Substitutions in a minibinder against a Bradyrhizobium tetratricopeptide repeat protein

The target is a tetratricopeptide repeat protein from Bradyrhizobium, or possibly one domain of it.

Target sequence: MSGGDMRSLLFLTVVLVIHASPARSEESEAERLVHREGRALFDEGHDAYKAGDYKAALRKFQQSRIRYASLRLPDDIEKCDRAIRAAACMDRIDEKNLNQLKELIGEQTDKPPRSNDPYVGACLPFPDLSKRVKANIAVLEGQR

Starting binder sequence: DDDDEFFSEEEMEGLIVKYQLLIAVKQYIEGSNKEKAKKYIEEIAEYLEKNHPKYLEKVKKELA

All structures and binding outcomes here were computed, and none was measured.

1. The first candidate combined Phe7→Leu, in the binder's N-terminal loop, with Met12→Val, in its first helix. Phe7 had lain against target Arg59, Gln62, Gln63 and Ile66, and Met12 against target Arg65 and Ile66. The pair was predicted to strengthen binding and was kept. Leu7 retained backbone hydrogen bonds to target Gln62 and Asn116, and Val12 touched target Gln62 and Ile66. The binder shifted, bringing its Phe6 against target Gln62 and its Glu5 into a salt bridge with target Arg59. Smaller side chains may have allowed a better fit, though neither was tested alone.

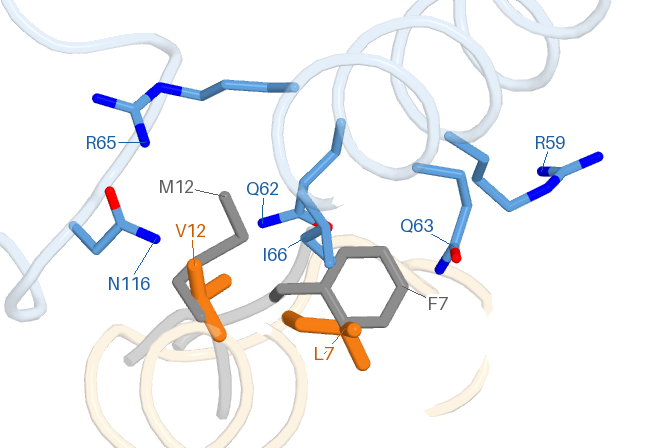
Phe7→Leu and Met12→Val near target Gln62 and Ile66, with old side chains in gray, new ones in orange and target residues in blue. Each close-up shows one of several predicted models, with close polar atoms joined by dashes; the text follows the consensus of the predictions, so the two can differ.

2. Glu5→Asp and Phe6→Thr both changed the N-terminal loop. Glu5 had paired with target Arg59, while Phe6 rested among target Leu58, Gln62, Ile84 and Pro118. The predicted effect was negative, and the candidate was dropped. Asp5 kept the salt bridge, but Thr6 reached only Pro118, and in the shifted pose binder Leu7 and Val12 left target Gln62. Threonine was probably too small for this largely nonpolar patch.

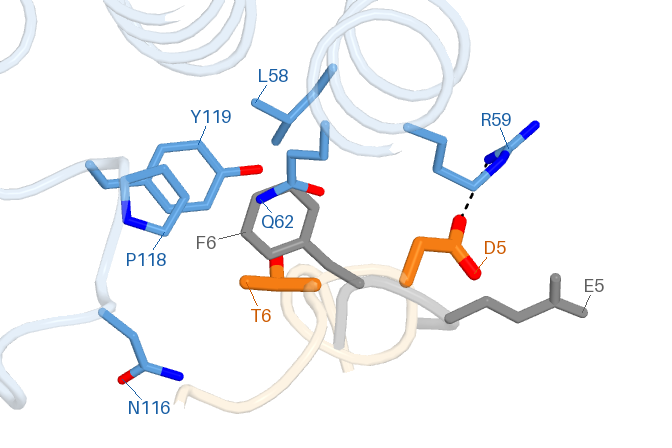
Phe6→Thr and Glu5→Asp near target Leu58, Arg59 and Pro118, with the old binder overlaid on the new pose.

3. In the first helix, Ile16→Pro came with Lys26→Gln. Ile16 had covered target Ile66, Ala69 and Ser70, and Lys26 had touched target Ala30. This candidate came out far behind in the prediction and was discarded. It had no reliable placement on the target. Proline was the likelier cause, since it lacks the backbone amide hydrogen that a helix needs.

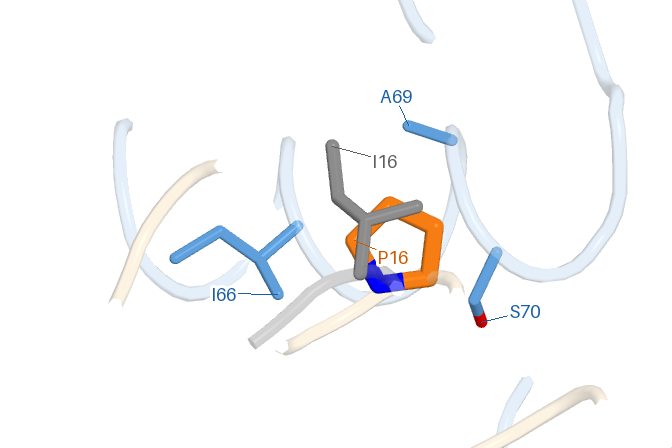
Ile16→Pro beside target Ile66, Ala69 and Ser70, overlaid on the earlier pose.

4. Val12→Asn, Ile16→Val and Ile23→Phe altered the first helix's nonpolar face. Val12 had met target Gln62 and Ile66, Ile16 the patch around target Ala69, and Ile23 target Val34. A large predicted loss ruled the set out. The binding position became uncertain, and added polarity at 12, reduced reach at 16 or crowding at 23 could each have contributed.

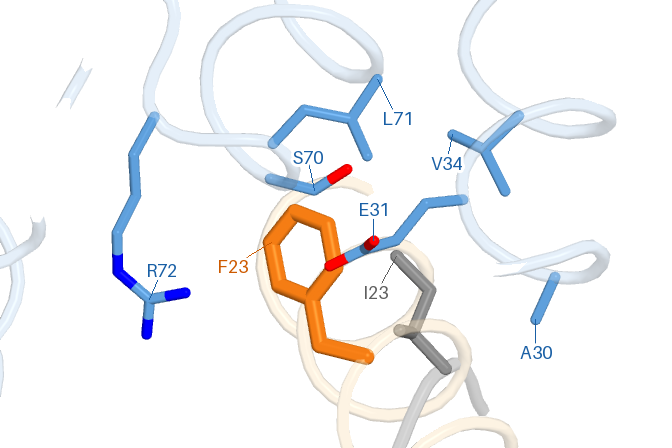
Ile23→Phe near target Glu31 and Val34, overlaid on the earlier pose.

5. The next candidate carried Gln27→Asn and Ile29→Lys, late in the first helix, and Asn33→Asp in the following loop. Only Gln27 had steadily engaged the target, hydrogen bonding to its Ser28 and Glu31. Together they were predicted to improve binding, giving a new best design so far. Asn27 kept the Ser28 bond, while Lys29 and Asp33 formed no lasting contacts. The binder moved, so that its Glu13, Ile23 and Tyr47 met target Phe11, Glu31 and Val14, respectively, and its Glu5 left target Arg59. The benefit may have come from this repositioning, which could not be assigned to one substitution.

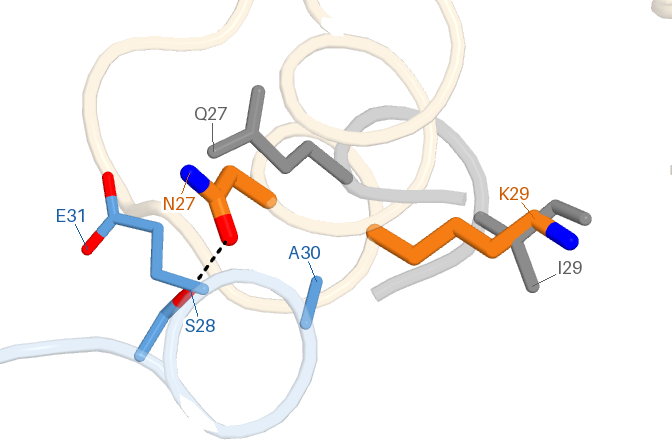
Gln27→Asn and Ile29→Lys, with target Ser28, Ala30 and Glu31.

6. Tyr40→Glu replaced a ring in the binder's second helix that had leaned on target Ile18. It was predicted to weaken binding greatly and was not kept. No dependable complex emerged, suggesting that a carboxylate was a poor replacement for an aromatic ring beside a nonpolar residue.

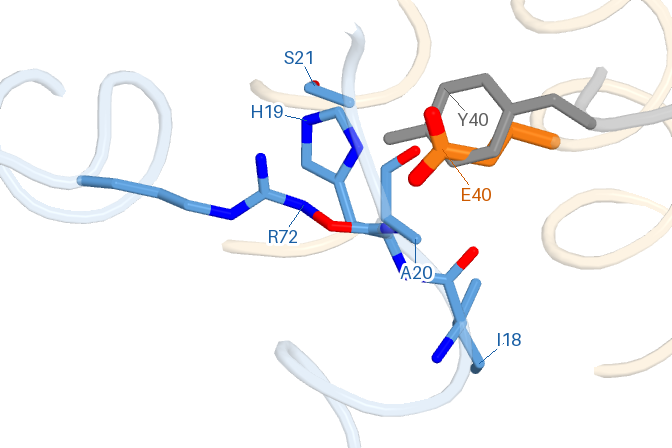
Tyr40→Glu near target Ile18, overlaid on the earlier pose.

7. Asp1→Tyr, at the binder's N-terminus, accompanied Tyr40→Phe. Asp1 had only grazed target Arg59, and Tyr40 had touched target Ile18. The candidate came out behind in the prediction and was set aside. Neither new residue held a steady contact, and binder Glu13 lost target Phe11, although binder Ile23 gained target Ala30. The hydroxyl may have helped position the ring at 40, but Asp1→Tyr could also have been responsible.

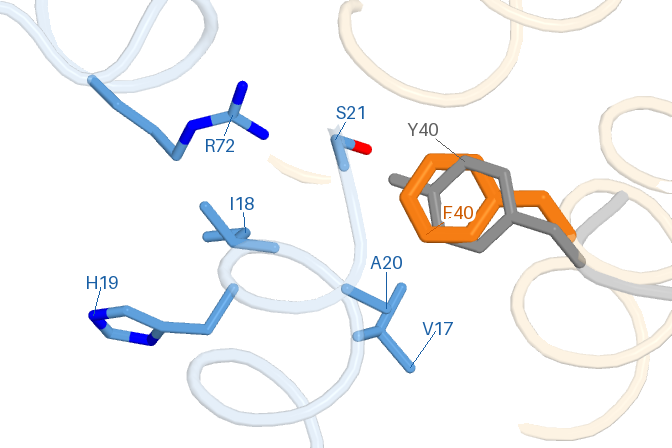
Tyr40→Phe, with target Ile18, Ser21 and Arg72.

8. Glu9→Leu changed the start of the first helix, where the glutamate had touched target Arg7 and Asn116 and hydrogen bonded to target Ser115. Predicted binding was essentially unchanged, so Glu9 stayed. Leucine preserved the Arg7 and Asn116 contacts without the hydrogen bond, and binder Tyr40 slipped off target Ile18. The Ser115 bond therefore seemed dispensable.

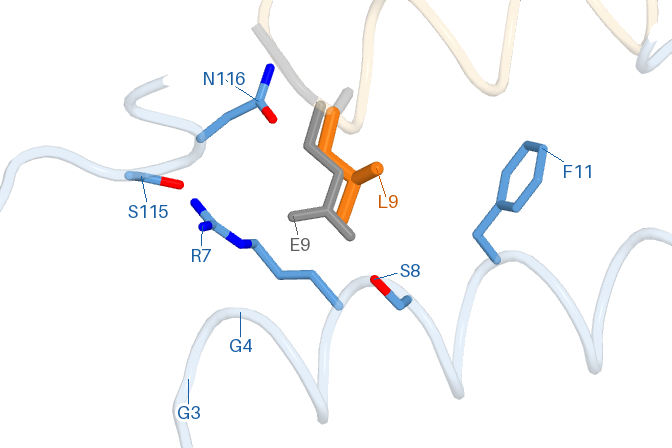
Glu9→Leu beside target Arg7, Ser115 and Asn116.

9. Ile23→Asp, Lys26→Leu and Tyr40→Leu spanned the first two helices. Ile23 had sat against target Glu31 and Val34, Lys26 against target Ala30, and Tyr40 against target Ile18. The predicted effect was strongly negative, and none was retained. The complex could not be modelled with confidence. Aspartate would have put negative charge beside both a glutamate and a nonpolar valine, although losing the tyrosine may also have mattered.

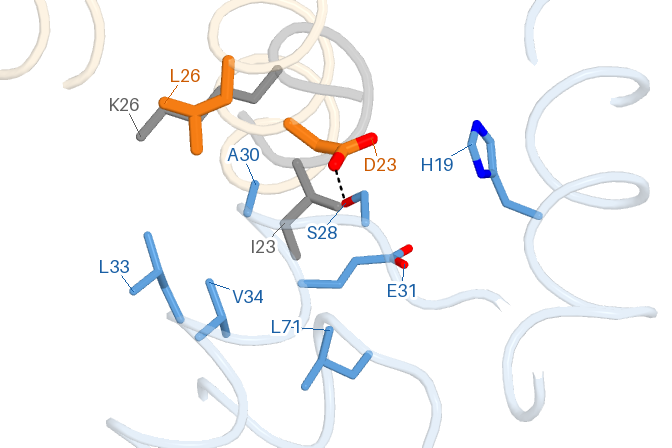
Ile23→Asp and Lys26→Leu, with target Ala30, Glu31 and Val34.

10. Ile16→Leu and Gln20→Glu lay one turn apart in the first helix. Ile16 had contacted target Phe11, Ile66, Ala69 and Ser70, and Gln20 had shared Ser70. The pair was predicted to impair binding severely and was rejected. No trustworthy pose remained. Either leucine's different branching or the new charge may have disturbed a close fit around Ser70.

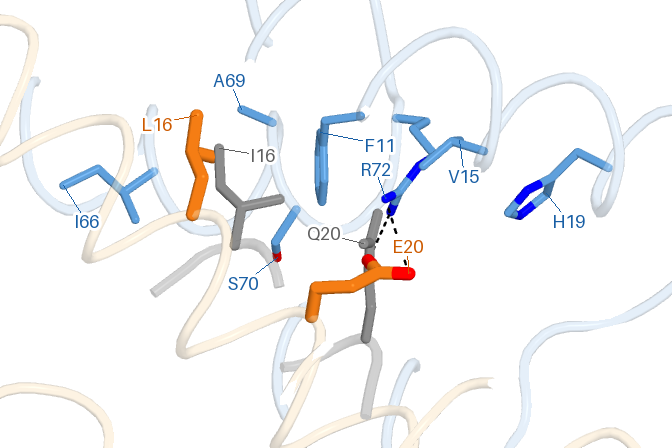
Ile16→Leu and Gln20→Glu near target Ile66, Ala69 and Ser70.

11. Gly31→Glu added a side chain in the loop after the first helix, where glycine had made no lasting target contact. The result was a large predicted gain, and this became the best design so far. The binder's new Glu31 formed a salt bridge with target Arg24. It probably anchored this end of the binder by reaching a previously unused positive charge.

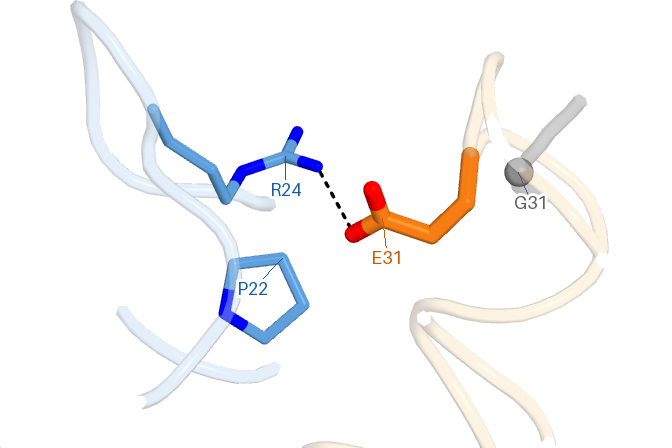
Gly31→Glu, with target Pro22 and Arg24.

12. Asp3→Glu lengthened an N-terminal residue whose backbone had hydrogen bonded to target Arg59. The prediction came out about level, and Asp3 remained. Glu3 lost that bond and merely brushed target Gln63, which suggested that the bond contributed little.

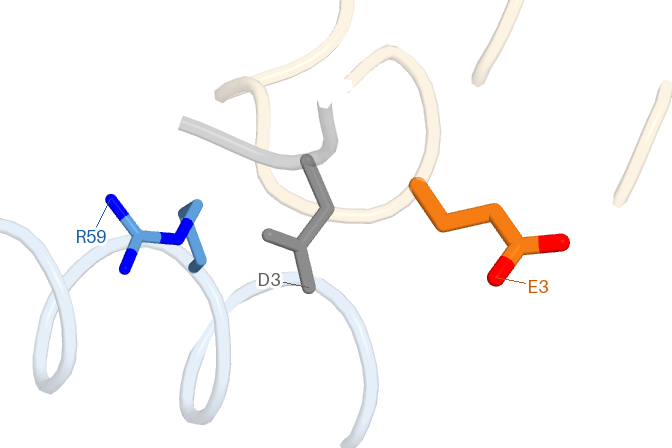
Asp3→Glu near target Arg59.

13. Glu10→Ser removed a charge from the first helix at a position with no regular target partner. There was no appreciable predicted effect, and it was not adopted. Serine found no partner either, consistent with a position outside the interface.

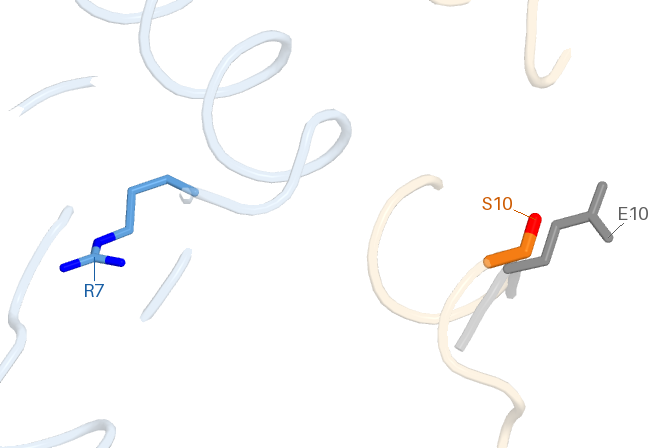
Glu10→Ser, with target Arg7.

14. Tyr40→Asp replaced a tyrosine that by then rested on target Ser21 and Pro22 and hydrogen bonded to target Arg72. A large predicted loss followed, so tyrosine stayed. Asp40 made no steady contact, and the binder shifted, pulling its Phe6 off target Leu58, Gln62 and Ile84. Although opposite in charge to Arg72, aspartate was probably too short to reach it and offered no ring for Pro22.

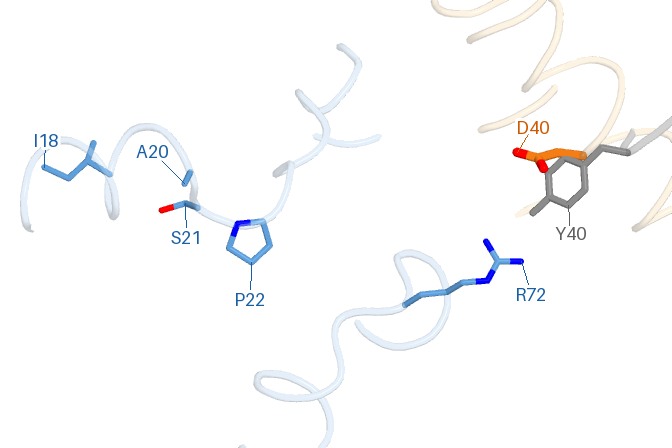
Tyr40→Asp, with target Ser21, Pro22 and Arg72.

15. Tyr40→Ile put a branched nonpolar side chain in place of the same ring and its contacts with target Ser21, Pro22 and Arg72. It was predicted to weaken binding and was dropped. Ile40 touched only target His19. The loss was smaller than with aspartate, suggesting that nonpolar bulk supplied part of what tyrosine offered, but not its reach or hydrogen bond.

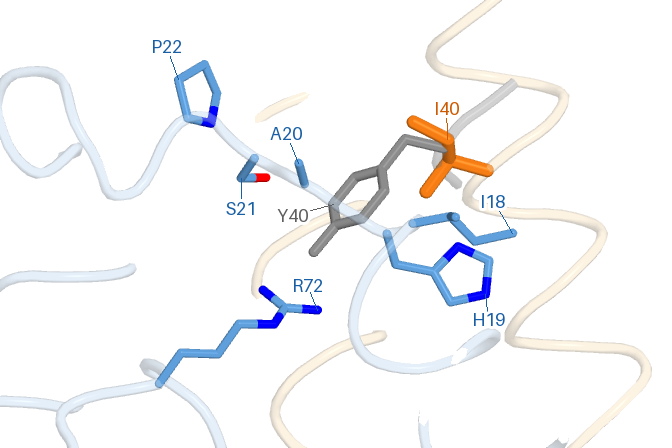
Tyr40→Ile, with target His19, Pro22 and Arg72.

16. Asp4→Thr and Phe6→Leu, in the N-terminal loop, joined Ile16→Met. Asp4 had held target Arg59 through a salt bridge and a backbone hydrogen bond. Phe6 had met target Leu58, Gln62, Ile84 and Pro118, and Ile16 target Ile66, Ala69 and Ser70. The predicted effect was negative, and the set was not kept. Thr4 scarcely reached Arg59, Leu6 traded Ile84 for Arg59, and Met16 lost Ile66. A new contact between binder Lys36 and target Pro22 apparently did not offset these changes.

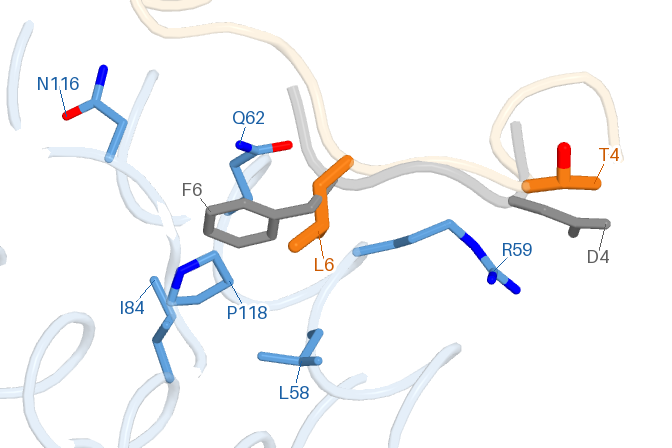
Phe6→Leu and Asp4→Thr near target Leu58, Arg59 and Ile84.

17. Glu13→Ala, Ile23→Asp and Tyr40→Lys were tried together. Glu13 had lightly touched target Phe11 and Val14, Ile23 had met target Glu31 and Val34, and Tyr40 target Ser21, Pro22 and Arg72. The candidate fell far behind in the prediction and was discarded. Its placement was unresolved. Both Asp23 and Lys40 would have faced like charges, so either was a plausible cause.

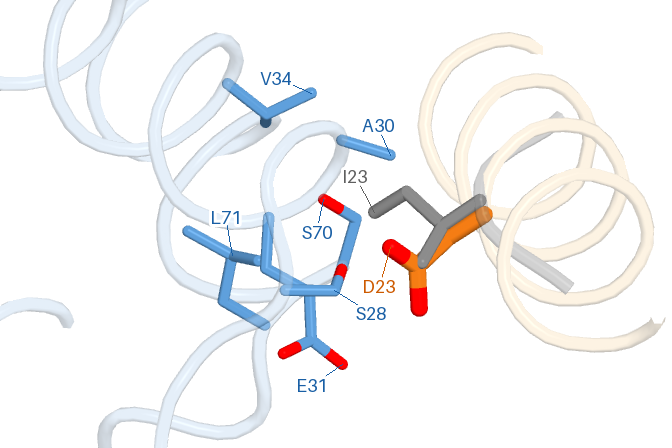
Ile23→Asp near target Glu31 and Val34, overlaid on the earlier pose.

18. Ser8→Tyr enlarged the residue just before the first helix, which had been in marginal contact with target Asn116. It was predicted to impair binding sharply, and serine was retained. No reliable pose was found, and the slight original contact did not explain why. The ring may have crowded the target, or serine may have capped the binder's helix.

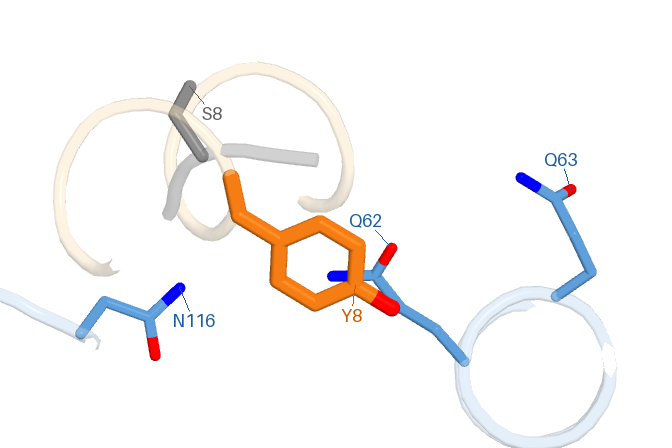
Ser8→Tyr near target Gln62, Gln63 and Asn116, overlaid on the earlier pose.

19. Asp4→Glu and Phe6→Tyr came with Tyr19→Val in the first helix. Asp4 had paired with target Arg59, and Phe6 had occupied the patch around target Leu58. Tyr19 had spanned target Val34, Ile66, Arg67 and Ser70, hydrogen bonding to Arg67. The predicted loss was large, and the candidate was rejected. Its binding position was undefined. Valine could hardly have replaced tyrosine's reach, though the loop substitutions may have contributed.

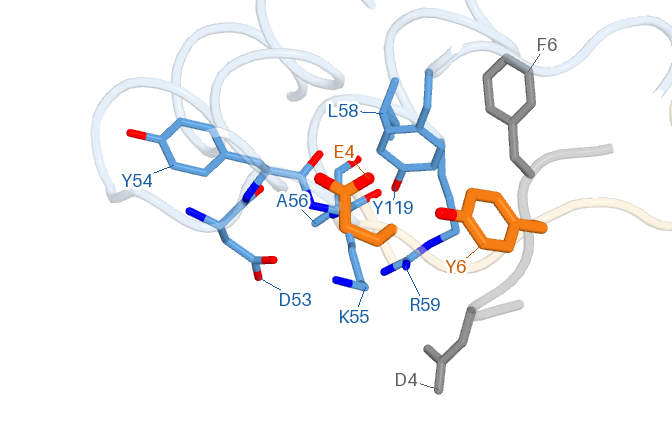
Phe6→Tyr and Asp4→Glu near target Leu58 and Arg59, overlaid on the earlier pose.

The best design overall was candidate 11, carrying Phe7→Leu, Met12→Val, Gln27→Asn, Ile29→Lys, Gly31→Glu and Asn33→Asp. It came out far ahead of the starting design in the prediction, with a confidently modelled interface.

Final binder sequence: DDDDEFLSEEEVEGLIVKYQLLIAVKNYKEESDKEKAKKYIEEIAEYLEKNHPKYLEKVKKELA

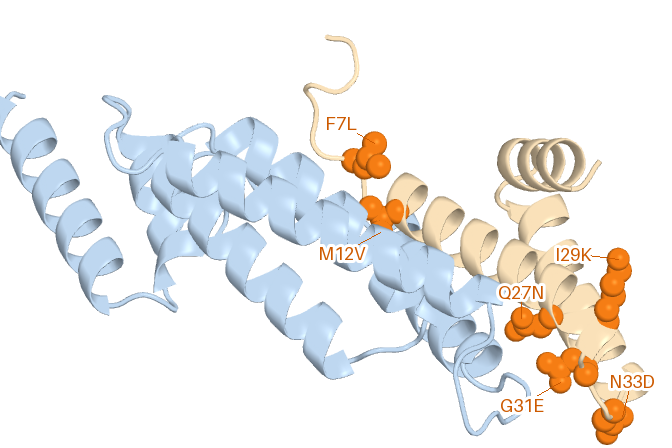
The final complex, with the target in pale blue, the binder in pale orange and side chains that differ from the start as orange spheres.

The predictions favored a binder with a largely nonpolar helical face, in which Val12, Leu15, Ile16, Tyr19 and Ile23 covered the target surface from Ile66 and Ser70 to Val34. In the N-terminal loop they favored Phe6 against target Leu58 and Ile84, Leu7 against target Gln62, and an acidic Asp4 beside target Arg59. Support for these choices came from contacts and combined substitutions. Single substitutions gave firmer evidence for a glutamate at binder position 31 to pair with target Arg24, a tyrosine at 40 to meet target Pro22 and Arg72, and serine rather than a bulky ring at 8. Binder positions 3, 9 and 10 tolerated the changes tried. The predictions argued against acidic residues at 40 and, less directly, against charge at 23, small side chains at 6 or 19, and replacing Ile16.